Side-chain replacements in a nanobody against a type III secretion chaperone

The target is a type III secretion system chaperone from Succinivibrio.

Target sequence: MNAQELIKELGSNLGLELEFSEEHTCALKFGEVTVFFEEYEDKLYLICELGSSVGKEDLFPHLLSENYLGRATANAVLSHDEIKSEFMLHLILQQNITYQQFERILDNFVYTAKKYKNKLTSENMTEIEHEDNLLQVAVLKA

Starting nanobody, numbered sequentially along the chain: QVQLQESGGGLVQPGGSLRLSCAASGTISPLSGGGWYRQAPGKERELVASILSSGLKIYAESVEGRFTISRDNVKNTLYLQMNSLKPEDTAMYYCRDNDTHSWGQGTQVTVSS

Folding the sequences together gives this model.
Amino acid sequence: MNAQELIKELGSNLGLELEFSEEHTCALKFGEVTVFFEEYEDKLYLICELGSSVGKEDLFPHLLSENYLGRATANAVLSHDEIKSEFMLHLILQQNITYQQFERILDNFVYTAKKYKNKLTSENMTEIEHEDNLLQVAVLKA
Amino acid sequence: QVQLQESGGGLVQPGGSLRLSCAASGTISPLSGGGWYRQAPGKERELVASILSSGLKIYAESVEGRFTISRDNVKNTLYLQMNSLKPEDTAMYYCRDNDTHSWGQGTQVTVSS
């Protein structure tokens, strides 16, 4: 299914008429998580703002580490919108996925966004440093 | 052929709570995609809350933070917990199975002092 078909089917399963605007975007709020859907170059983007980056530049190396291999982010990408001073999460969907695959991907994206919204607004910055020490031995042989 | 039966409506004072239930029955019947709608006299039916088969939920802006949709997949029952009820919430409430487009008969909620 293409991006328009996926969004239309999502709307149908929610009991809504959902379609892209003239700017090729739409949005849904899932609790505290707002997901923006954007169609660009025949691809569907899931986009979420995670919170203010002001005064949190020391978190940038950790966010880059979280992106490594996409495992912690469920293949989504953590980034920084410098103009808005916002931490961002996005995912670019593969072409020709089924609606069932799309709904599962969307559910995982919302869960991941909620996880990082909580991490980036909490006191967890000091606890992050303790968890990284246990994995250094495996890298020495590469 | 899905049959939907709403219950739990009634008369309640402003600030009160009600829990609506929608039991689904039939030959194939999960409320895998389901929702609650309401219609006040002389108004169009509007979506109140919806839940996807994945468990993702959406709410109308007017009820967000006050209402909670949930589903029991074992009982094939959809719930709407309504807290902090207001006179503006007075309506007939309908359950819908969004996969089969089936509707229940409705249950009346009246919020009045």

All structures and binding outcomes here are computed predictions, not measurements.

The first step changes the nanobody's isoleucine 58 to tyrosine. On this prediction, the replacement would make binding stronger. Ile58, in CDR2, rests against the target's Leu14, Leu16 and Phe30. Tyrosine keeps these neighbors and also reaches Leu28, so its broad ring probably covers this hydrophobic patch more fully. The variant becomes the parent sequence.

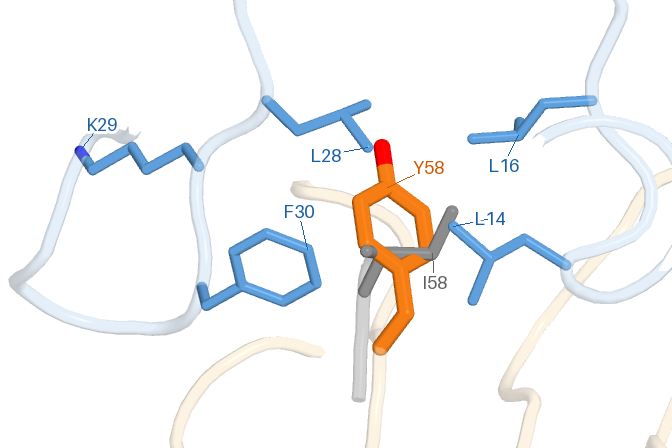
Isoleucine 58 to tyrosine beside the target's Leu14, Leu16, Leu28 and Phe30, with the old side chain gray, the new one orange and target residues blue. In every panel, a dashed line is a polar contact in that particular model; the discussion ignores those that don't recur across predictions.

The next step changes serine 32 to glycine, serine 53 to lysine, lysine 57 to serine and tyrosine 58 to histidine. Adding these to the binder should leave binding about the same. His58 keeps only the target's Leu16 as a packing partner but hydrogen-bonds to the backbone of Lys29. Position 53 loses its side-chain hydrogen bond to the target's Glu103 and retains the backbone one. Ser57 only grazes the target, Gly32 stays clear, and the binder's Leu52 gains contact with the target's Leu10. Gains and losses may cancel, and the parent sequence is kept.

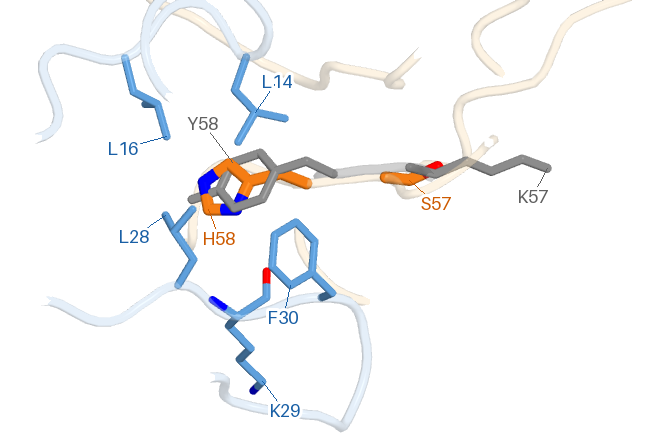
Tyrosine 58 to histidine and lysine 57 to serine near the target's Leu16, Lys29 and Phe30.

Grafting serine 50 to phenylalanine onto the parent sequence is predicted to loosen its grip greatly. Ser50, in CDR2, lies against the target's Leu14 and hydrogen-bonds to its backbone. Phenylalanine cannot make that side-chain bond and is probably too bulky for so close an approach. The model finds no reliable placement for the variant, and serine stays.

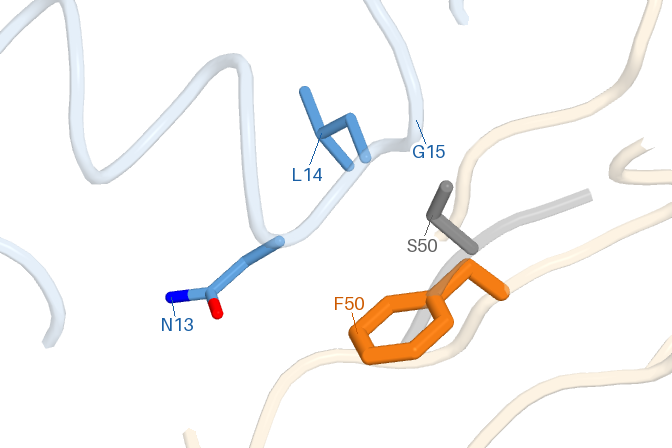
Serine 50 to phenylalanine beside the target's Asn13, Leu14 and Gly15.

Another step combines serine 50 to glycine, leucine 52 to phenylalanine, serine 54 to glycine and leucine 56 to aspartate. On this prediction, binding would be far weaker, and no dependable complex emerges. The glycines remove hydroxyls that bond to the target's Leu14 and Glu103, and a ring must fit where Leu52 meets Asn13, Leu14 and Glu103. Aspartate brings a negative charge to where Leu56 touches the target's Phe30, Leu106, Val110 and the acidic Asp107. Any of these could contribute, and none is kept.

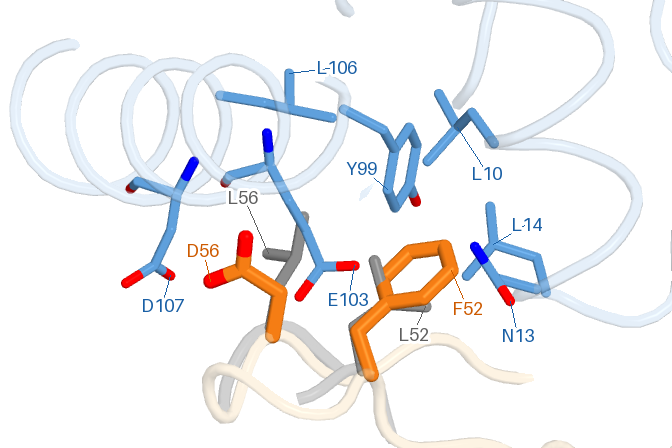
Leucine 52 to phenylalanine and leucine 56 to aspartate, overlaid on the parent's pose near the target's Leu14, Glu103, Leu106 and Asp107.

Adding serine 32 to tyrosine, serine 50 to glycine, leucine 56 to phenylalanine and asparagine 98 to histidine should make binding much weaker. The variant's position on the target is uncertain. Ser32 has no lasting contact to lose, but Ser50 and Asn98 bond to the target's backbone at Leu14 and Asn13, and a ring at 56 may crowd the surface that leucine fits. These effects cannot be separated, and the parent sequence stands.

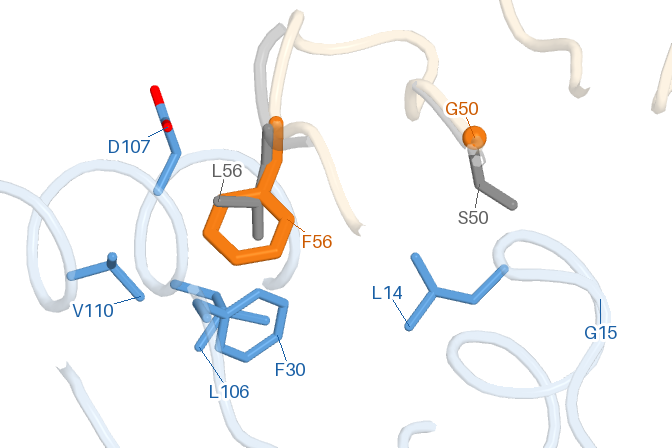
Leucine 56 to phenylalanine and serine 50 to glycine, superimposed on the parent's pose near the target's Leu14, Phe30, Leu106 and Val110.

Grafting leucine 31 to glycine onto the parent sequence is predicted to improve its grip. Neither residue at this CDR1 position touches the target consistently, so contacts do not explain the gain. Glycine may let the loop settle into a more suitable shape. This variant becomes the parent sequence.

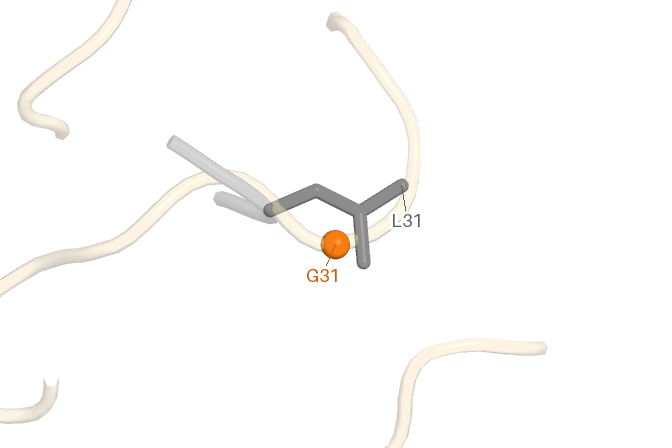
Leucine 31 to glycine, with no target residue close enough to be shown.

On the next prediction, asparagine 98 to glycine would make binding weaker. Asn98, in CDR3, leans on the target's Asn13 and hydrogen-bonds to its backbone, whereas glycine makes no stable contact. A side chain that reaches Asn13 therefore seems useful, and asparagine is retained.

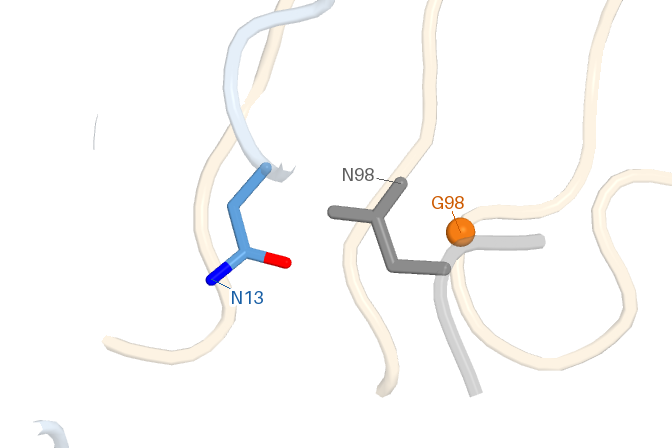
Asparagine 98 to glycine beside the target's Asn13.

Changing leucine 52 to asparagine should make binding far weaker. Leu52, in CDR2, nestles among the target's Asn13, Leu14 and Glu103, while the asparagine variant has no trustworthy docking position. The two side chains are similar in size, which suggests that the site needs leucine's nonpolar surface and that an amide is costly to bury there. Leucine stays.

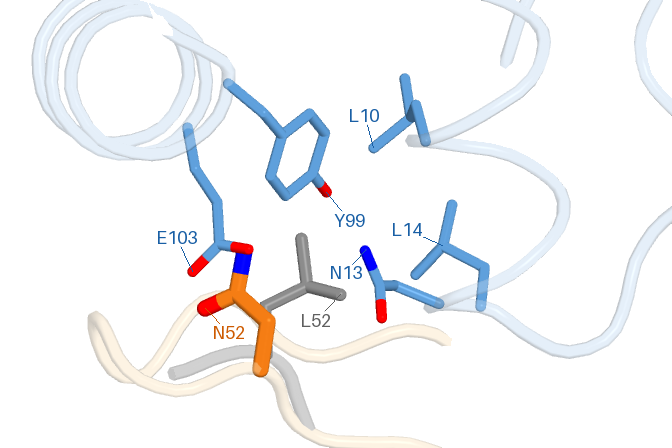
Leucine 52 to asparagine, overlaid on the parent's pose near the target's Asn13, Leu14 and Glu103.

Grafting arginine 96 to glycine onto the parent sequence is expected to loosen its grip. This CDR3 position makes no persistent target contact before or after, and a new contact between the binder's Glu64 and the target's Gly31 does not explain the loss. Arginine may help support the loop, and it is kept.

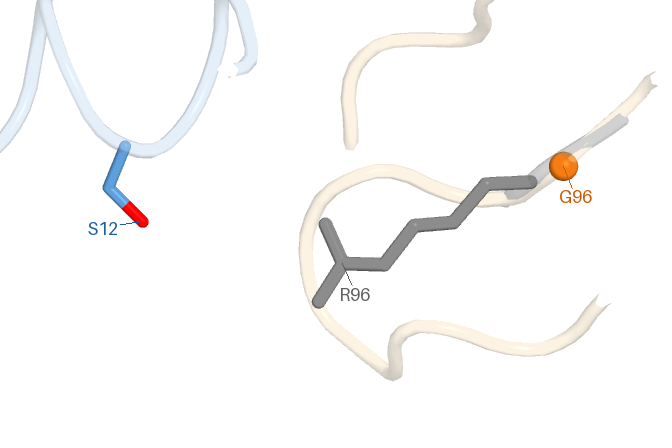
Arginine 96 to glycine near the target's Ser12.

The following step changes leucine 56 to valine. On this prediction, binding would be much weaker. Leu56, in CDR2, sits against the target's Phe30, Leu106, Asp107 and Val110, but with valine the binder cannot be placed reliably. Valine is also hydrophobic, yet it is shorter and branches next to the backbone, so reach and shape appear to matter here. The parent sequence is unchanged.

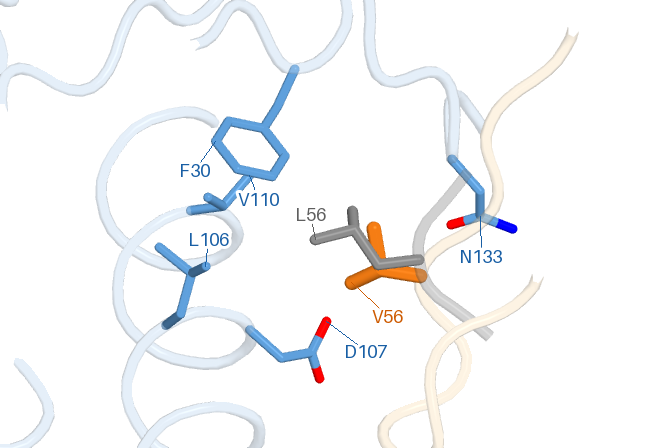
Leucine 56 to valine near the target's Phe30, Leu106, Asp107 and Val110.

Adding leucine 52 to isoleucine, serine 54 to proline, leucine 56 to phenylalanine and tyrosine 58 to isoleucine should make binding far weaker. No convincing complex is modelled. The set reshapes the side chains that meet the target's Leu14, Phe30 and Leu106, while proline lacks both the hydroxyl and the backbone NH available for bonding to Glu103. No single replacement can be blamed, and all are dropped.

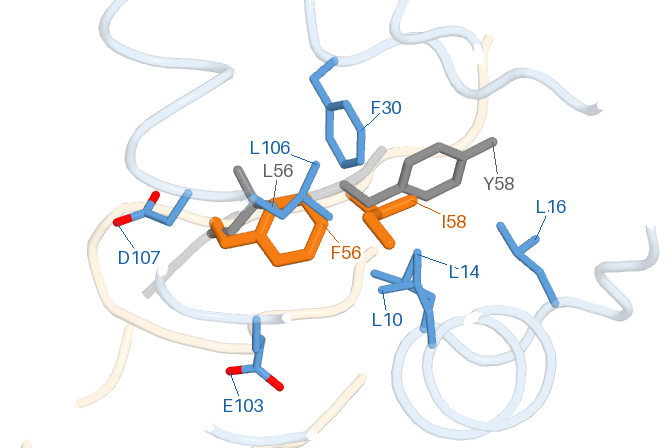
Leucine 56 to phenylalanine and tyrosine 58 to isoleucine, laid over the parent's pose near the target's Leu14, Leu16, Phe30 and Leu106.

Grafting isoleucine 28 to proline, glycine 33 to alanine, serine 54 to threonine and asparagine 98 to glutamine onto the parent sequence is predicted to improve its grip. Ala33 gives CDR1 a new contact with the target's Asn13. Thr54 preserves serine's backbone and side-chain hydrogen bonds to the target's Glu103, and still lies against Glu103 and Asp107. Gln98 remains against the target's Asn13 without the former hydrogen bond, and position 28 stays off the interface. The gain belongs to the set as a whole, which enters the parent sequence.

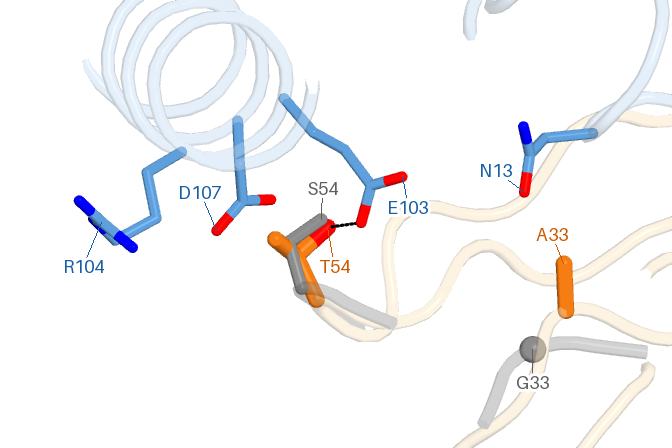
Serine 54 to threonine and glycine 33 to alanine near the target's Asn13, Glu103 and Asp107.

On the next prediction, serine 32 to arginine would make little difference to binding. Neither side chain engages the target steadily, so this CDR1 position probably has room for the added bulk and charge. The parent sequence keeps serine.

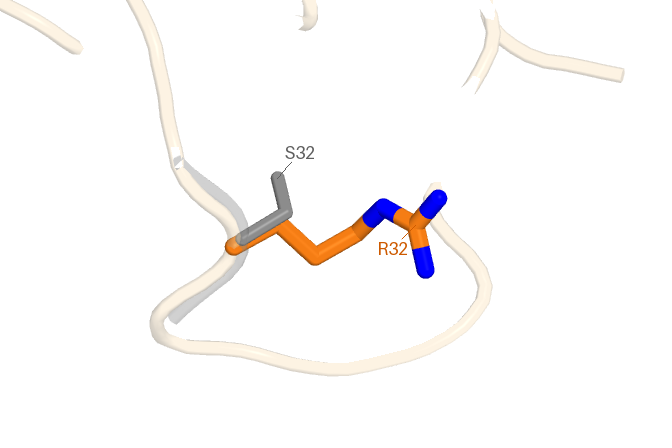
Serine 32 to arginine, with no target residue within drawing range.

Changing aspartate 99 to lysine should leave binding about the same. Asp99, in CDR3, only brushes the target's Asn13, and lysine makes no lasting contact. Tolerance of a charge reversal suggests that this position contributes little. The replacement is not adopted.

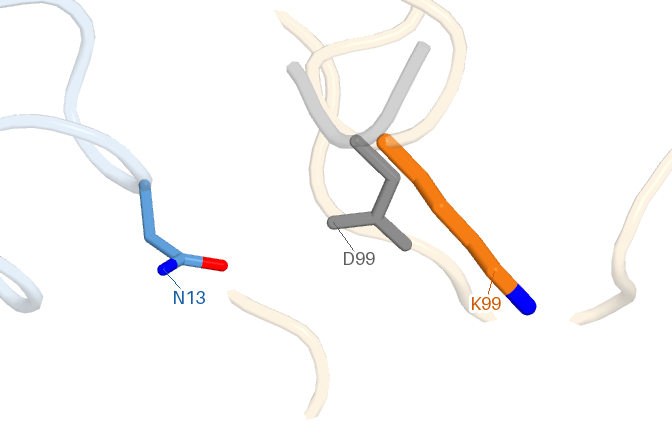
Aspartate 99 to lysine near the target's Asn13.

Grafting serine 50 to glycine, lysine 57 to arginine, tyrosine 58 to proline and aspartate 99 to tyrosine onto the parent sequence is expected to loosen its grip greatly. The modelled placement becomes unreliable. Lys57 and Asp99 have only glancing contacts, so the likelier causes are the loss of Ser50's hydrogen bond to the target's Leu14 and of the Tyr58 ring, though neither is isolated here. The set is discarded.

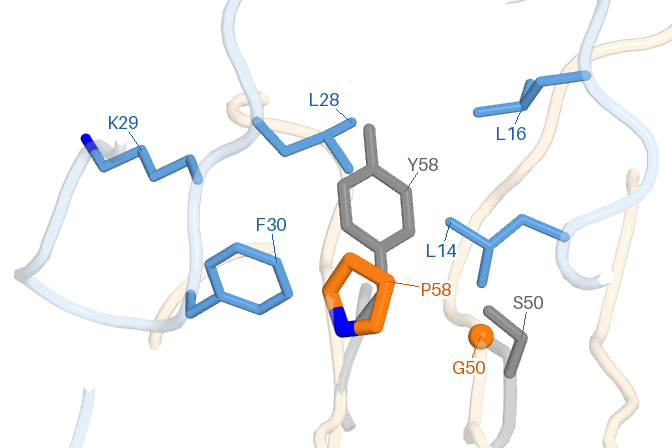
Tyrosine 58 to proline and serine 50 to glycine near the target's Leu14, Leu16, Leu28 and Phe30.

On the next prediction, proline 30 to alanine would leave binding essentially unchanged. This CDR1 position has no regular target contact with either residue, and proline's rigidity seems dispensable. The parent sequence stands.

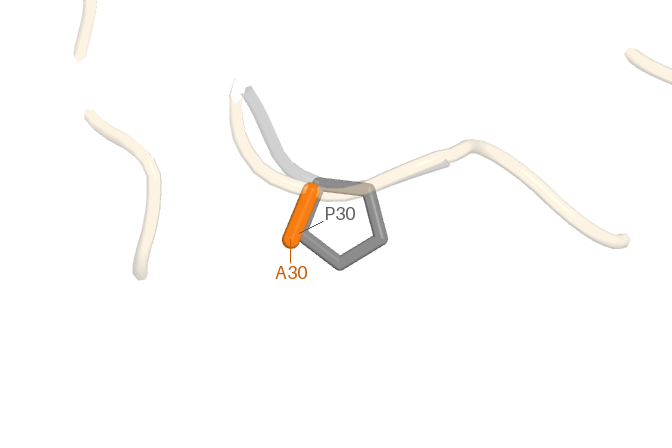
Proline 30 to alanine, with no target residue near enough to appear.

Changing tyrosine 58 to arginine should make binding far weaker. Arginine still touches the target's Leu14 and Leu16 but loses Leu28 and Phe30. The histidine variant also gave up packing here, but with a new hydrogen bond and other replacements alongside. Arginine's charge on a hydrophobic patch may therefore add to the cost of losing the ring. Tyrosine stays.

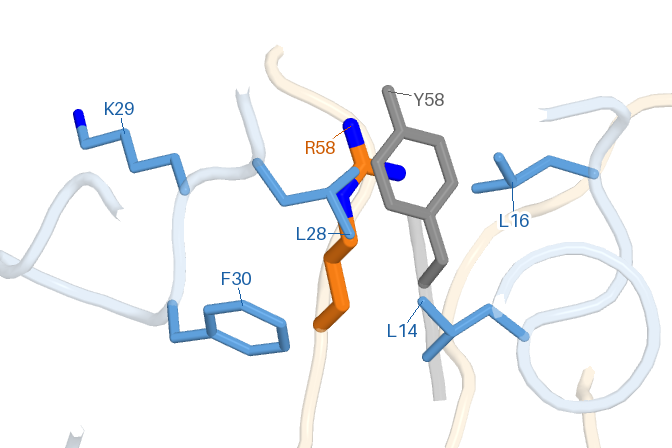
Tyrosine 58 to arginine beside the target's Leu14, Leu16, Leu28 and Phe30.

The best design carries Pro28, Gly31, Ala33, Thr54, Tyr58 and Gln98. It is predicted to bind far better than the starting nanobody, and its interface is modelled with confidence.

Final sequence: QVQLQESGGGLVQPGGSLRLSCAASGTPSPGSAGGWYRQAPGKERELVASILSTGLKYYAESVEGRFTISRDNVKNTLYLQMNSLKPEDTAMYYCRDQDTHSWGQGTQVTVSS

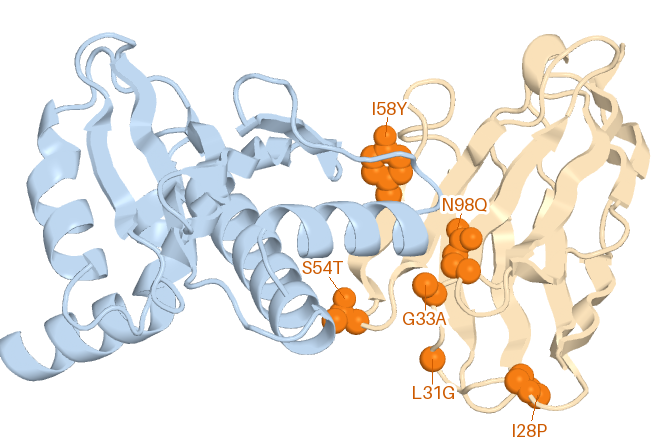
The final complex, with the target pale blue, the binder pale orange and side chains that differ from the start as orange spheres.

The predictions favor an interface carried mainly by CDR2. They favor tyrosine at binder position 58 over the target's Leu14, Leu16, Leu28 and Phe30, with framework Leu47 also against Leu16. They favor leucine at 56 against the target's Phe30, Leu106 and Val110, and at 52 against Asn13, Leu14 and Glu103. Hydrogen bonds come from a small serine at 50, to the target's Leu14 backbone, and from serine or threonine at 54, which joins the backbone of 53 in holding Glu103. At the edge, the binder's Ala33 and an amide side chain at 98 meet the target's Asn13.

Away from direct contact, the predictions prefer glycine at binder position 31 and arginine at 96, and tolerate the replacements tried at 30, 32 and 99. They disfavor bulk at 50, a polar amide at 52, a shorter branched side chain at 56, arginine at 58, and glycine at 96 or 98.